Shaping a minibinder against a bacterial alpha/beta fold hydrolase

The target is a bacterial alpha/beta fold hydrolase, possibly just one domain of the full protein. The site consists of beta strands and the helices and loops around them, and the binder is a 92-residue miniprotein.

Target sequence: MIPQDDIKLNSKFFKTLKIQGNIMRVYDEGDKGQPTLLLLHGAPHSSEEFRYNVPALREAGYRIVIPDHLGLGESDRPEDVSLYTGYADYERTLAIIDTLGIDKFYVEGGDRGSIPLWMLAAFHPDRVLAMISENVSHLNGFFSAGLDQKRRS

Starting binder: RARFERSDDGRGVLDVPFNGLSVRVLSDDPDAEVDVETRGNRLRIVAPEIQVIITLPAFNKQVVFPAREVEIEAEEDSVTIRLDGDELRISR

At the start, binder strand 7 pairs with the target through backbone hydrogen bonds, Q62 to target S133 and V64 to target M131. Binder K61 forms a salt bridge with target E108, while L88 on binder strand 10 rests against target Y106 and I132.

Every structure and outcome here is a model's prediction, with no experimental test behind it. Each step is compared with the parent sequence, meaning the best design so far.

1. The first step is L26V+P66N. Binder L26, on strand 3, lies against target L147, and P66, on strand 7, grazes target L129. The variant is predicted to be strongly stabilizing for binding, and it becomes the parent sequence. Neither new residue holds a steady contact. Binder V64 gains side-chain contact with target M131, while N60 loses its hydrogen bond to the target E134 backbone. Removing a proline may let strand 7 settle better, but the two substitutions cannot be separated.

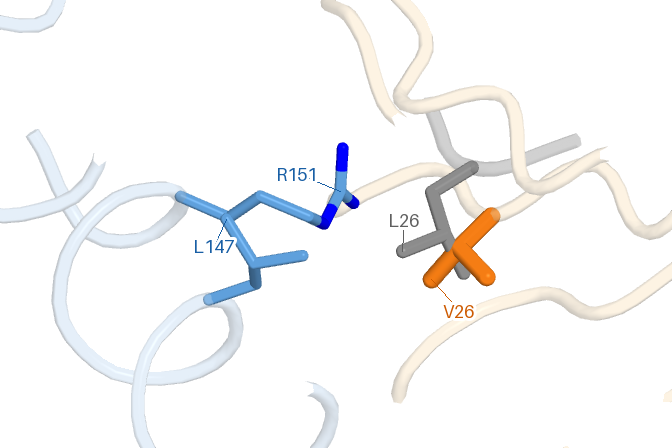
L26V near target L147 and R151, with the old side chain in gray, the new one in orange and target residues in blue. Only one of the repeated predictions is pictured each time, with dashes for its possible hydrogen bonds; the discussion ignores those that don't recur across predictions.

2. Next is S27W+N60S. Binder S27 has no steady contact, and N60 now shares a backbone hydrogen bond with target N135. Modelled binding worsens, so the parent stays. W27 finds no partner, and S60 only brushes target S133, E134 and V136, although binder K61 gains a salt bridge to target E134. These contacts do not establish which substitution is costly.

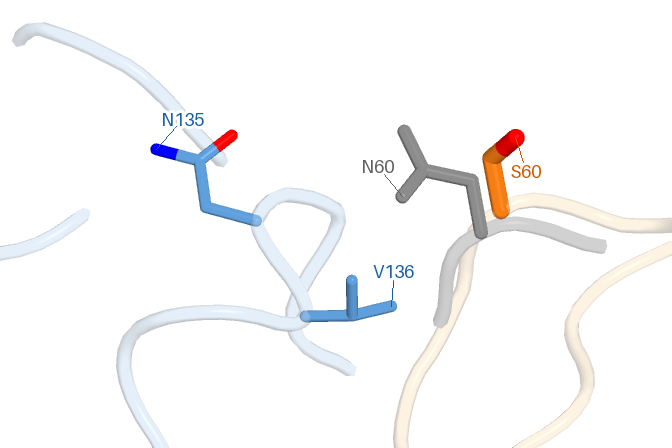
N60S with target N135 and V136.

3. In L83F+R89K, binder L83 on strand 9 lightly touches target Y106, L129 and A130, and the backbone of R89 on strand 10 hydrogen-bonds to target Y62. The prediction amounts to a neutral change, and neither substitution is kept. F83 sits more fully against target Y106 and L129, but K89 keeps only a faint contact with target Y62. A gain and a loss may be cancelling.

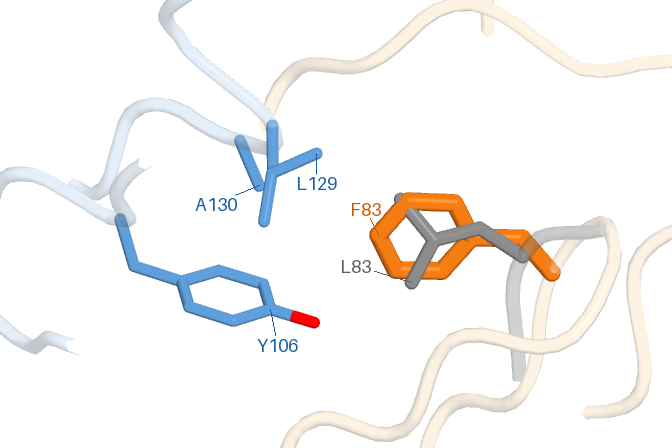
L83F with target Y106, L129 and A130.

4. K61V+Q62L alters strand 7. Binder K61 pairs with target E108 and leans on I132. Binder Q62, besides its backbone bond to target S133, contacts V136 and hydrogen-bonds to N140. With these substitutions, binding is expected to weaken sharply, and the parent stands. The model cannot place the variant reliably, so there are no new contacts to read. Valine cannot form a salt bridge and leucine has no polar tip, so either loss could matter.

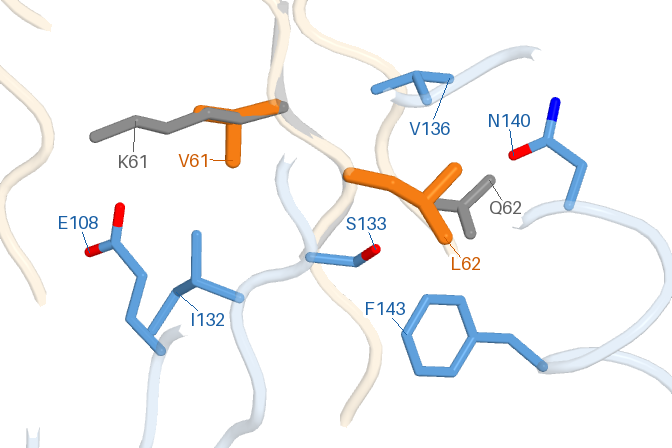
K61V+Q62L laid onto the parent's pose, with target E108, I132, S133, V136, N140 and F143.

5. Q62N+L83M+L88R changes binder Q62 beside target S133, V136 and N140, L83 at the fringe of target Y106 and L129, and L88 against target Y106 and I132. Engineered into the parent, the trio greatly loosens predicted binding and is dropped. No trustworthy binding mode emerges. Asparagine has less reach than glutamine, and arginine brings charge to a hydrophobic patch; both are plausible causes.

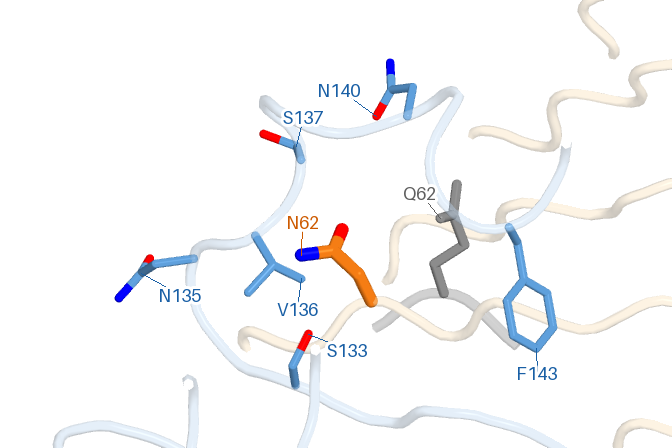
Q62N with target S133, V136, N140 and F143.

6. For Q51D+E87M, binder Q51 on strand 6 starts against target L147, and E87 on strand 10 hydrogen-bonds through its backbone to target Y106. The pair is computed to be neutral for binding, leaving the parent in place. D51 trades the L147 contact for a salt bridge to target R151, with no evident net benefit. M87 keeps the backbone bond, which probably makes its side chain unimportant.

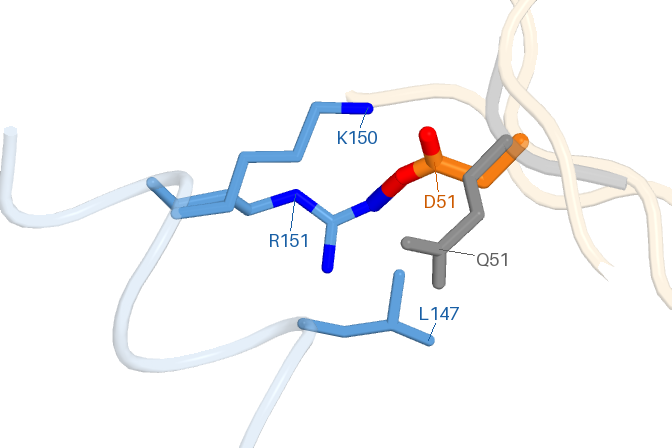
Q51D with target L147, K150 and R151.

7. S27A+Q62L+L88Y replaces binder S27, which has no steady partner, Q62, which meets target S133, V136 and N140, and L88, which meets target Y106 and I132. Predicted binding is much worse, and nothing carries forward. The binder's placement is too uncertain to interpret. Q62L recurs from step 4, which casts suspicion on it, but the bulkier Y88 could also contribute.

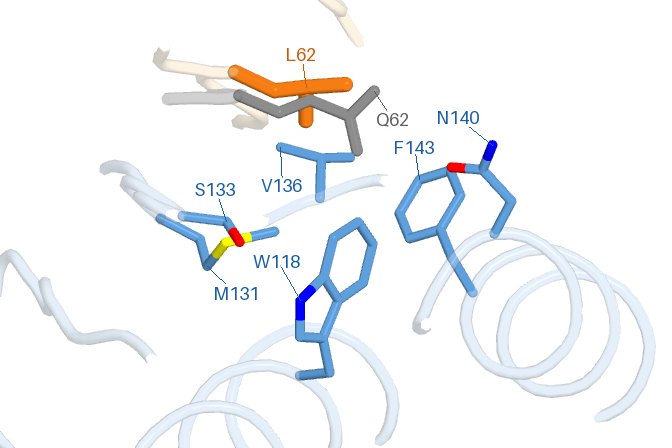
Q62L with target M131, S133, V136, N140 and F143.

8. With Q51A+V64L, the residues replaced are binder Q51, against target L147, and V64, which meets target M131 through both backbone and side chain. The model reports a setback, so the parent is retained. A51 loses touch with the target. L64 keeps valine's contacts, but binder Q62 loses its hydrogen bond to target N140. Leucine may nudge the paired strand, or the missing contact at position 51 may count.

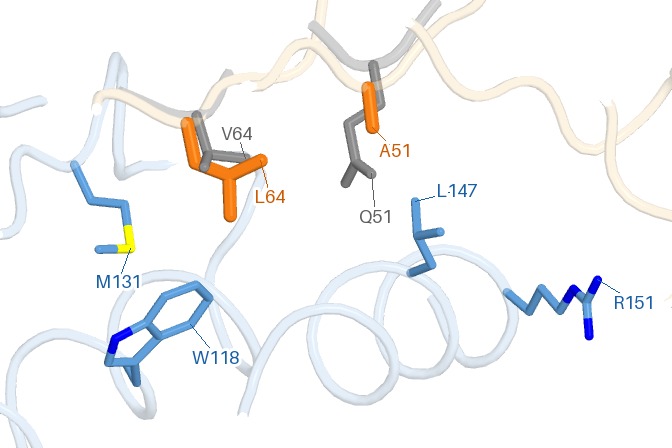
Q51A+V64L with target W118, M131, L147 and R151.

9. N60Q+R89P changes two binder residues that bond through their backbones, N60 to target N135 and R89 to target Y62. Binding should strengthen, according to the model, and this becomes the parent sequence. Q60 only skims the target, whereas P89 nestles against target L37, Y62 and Y106. Binder E87 gains a backbone bond to target Y62, and binder L88 moves from target I132 to A130. Proline's nonpolar ring among these hydrophobic residues is the likelier source of the gain, though it is not tested alone.

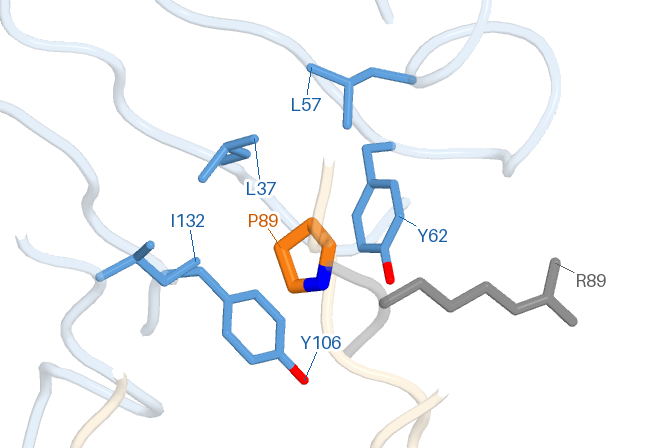
R89P with target L37, L57, Y62, Y106 and I132.

10. A2P+S91P introduces prolines near both ends of the binder. A2 is in a loop with no steady contact, and S91 on strand 10 hydrogen-bonds to target N53. The pair is predicted to loosen binding substantially and is discarded. P2 makes no steady contact, and P91 lies against target N53 and E108. A nonpolar ring may suit those polar neighbours poorly, or P2 may disturb the binder itself.

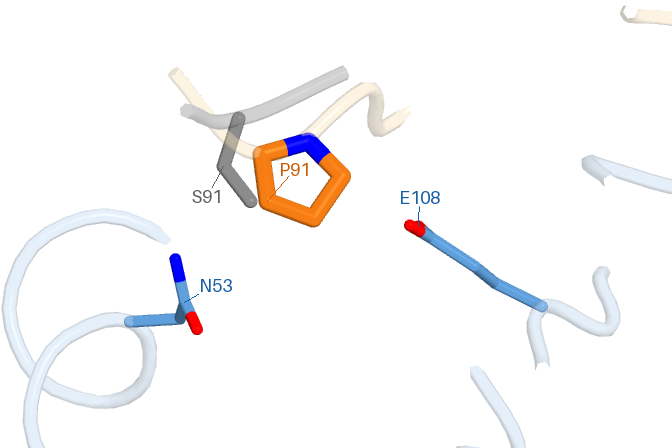
S91P with target N53 and E108.

11. L83F+D86N+S91P acts on binder L83, just reaching target L129 and A130, D86, just reaching target Y106, and S91, bonded to target N53. This variant is modelled as stabilizing for binding and takes over as the parent sequence. The pose shifts, and P91 now lies on target A56 and L57, a more hydrophobic setting than in step 10. F83 covers target Y106 and L129, while N86 stays peripheral. Binder L88 exchanges target A130 for Y62 and I132, binder E87 bonds to target Y106 instead of Y62, and binder P89 leaves target L37. Since L83F and S91P each appeared earlier without a gain, the benefit seems to depend on context.

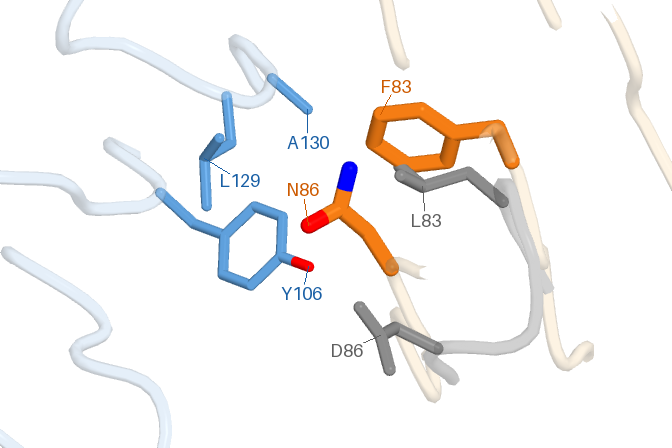
L83F+D86N with target Y106, L129 and A130.

12. In Q51N+N66Q, binder Q51 now rests on and hydrogen-bonds to target R151, while N66 has no steady contact. Computed binding holds steady, and the parent is unchanged. Neither new residue engages the target consistently, which suggests that the R151 contact is dispensable.

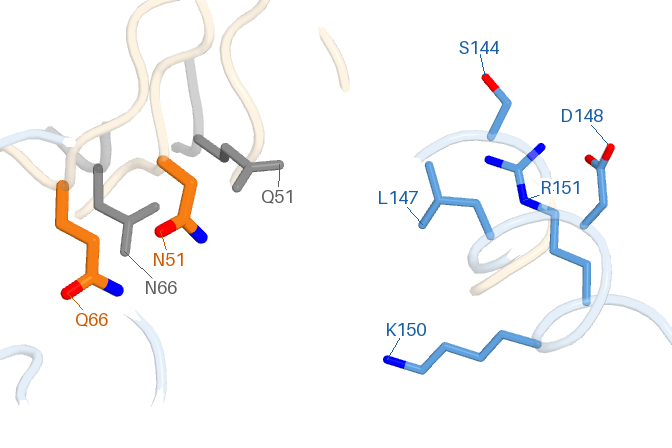
Q51N+N66Q, with target S144, L147, D148, K150 and R151 drawn.

13. D28N+E49R+E87S changes binder loop residues D28 and E49, neither in steady contact, and E87, whose backbone bonds to target Y106. In the model this is a neutral change, and it is not adopted. N28 grazes target R151, R49 finds no partner, and S87 keeps the backbone bond. As in step 6, the side chain at position 87 appears to matter little.

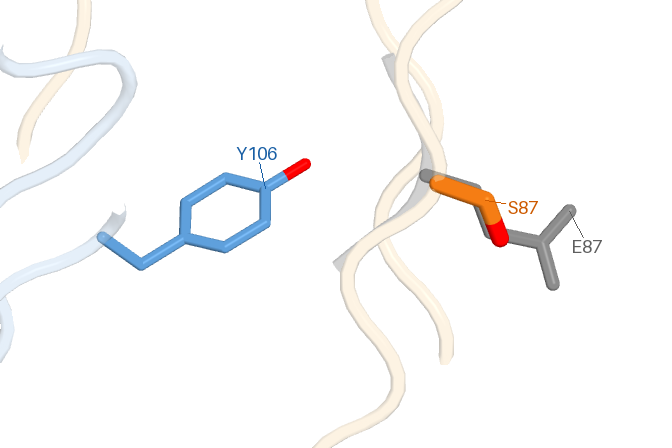
E87S with target Y106.

14. Q60H+L88Y replaces binder Q60, which skims target S133 through V136, and L88, seated among target Y62, Y106 and I132. Binding is expected to weaken greatly, so the parent remains. H60 is still peripheral. Y88 keeps leucine's partners and adds a hydrogen bond to target E108, but the pose shifts. The larger ring may displace the binder, although H60 cannot be ruled out.

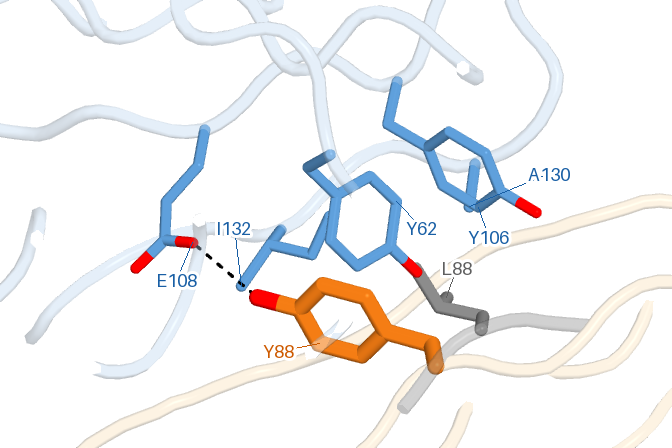
L88Y with target Y62, Y106, E108, A130 and I132.

15. Q62E+F83S changes binder Q62, backbone-paired with target S133, and F83, which lies on target Y106 and L129. Together they markedly loosen modelled binding and are not kept. The pose shifts; E62 retains the backbone bond, but S83 loses contact. Lost hydrophobic coverage, the new charge on the paired strand, or both could be responsible.

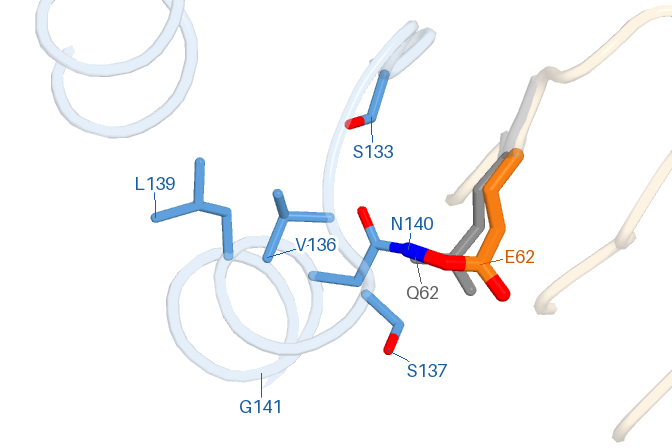
Q62E with target S133, V136, S137 and N140.

The best design overall comes from step 11 and carries L26V+N60Q+P66N+L83F+D86N+R89P+S91P. It is predicted to bind far better than the starting design, and the model is confident in its interface.

Final binder: RARFERSDDGRGVLDVPFNGLSVRVVSDDPDAEVDVETRGNRLRIVAPEIQVIITLPAFQKQVVFNAREVEIEAEEDSVTIRFDGNELPIPR

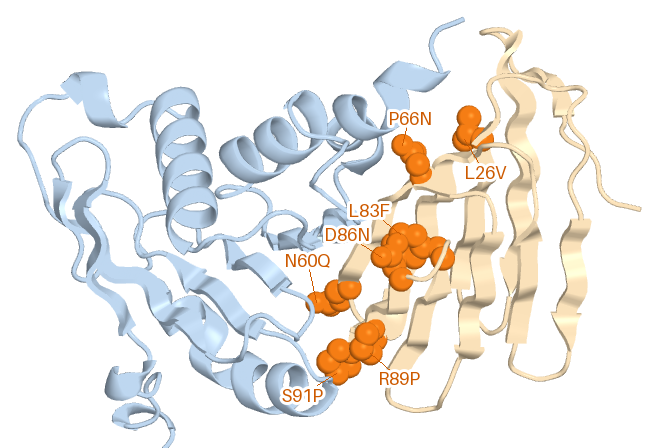
The final complex, with the target in pale blue, the binder in pale orange and side chains that differ from the start as orange spheres.

For this target, the predictions favor a binder strand that pairs with target M131 and S133. In the final design it carries K61 for target E108, glutamine at 62, and nonpolar V63, V64 and F65 against target I132, M131 and A130. They also favor a hydrophobic surface alongside it: binder F83 on target Y106 and L129, L88 among target Y62, Y106 and I132, P89 by target A60 and Y62, and P91 where it can reach target A56 and L57.

Binder position 87 contributes through its backbone and accepts varied side chains, and polar contacts from position 51 to target R151 appear to add little. The predictions argue against replacing binder Q62 or K61, putting a bulky or charged residue at 88, or shrinking 83 to serine. Those substitutions always came with others, so their individual costs remain inferences.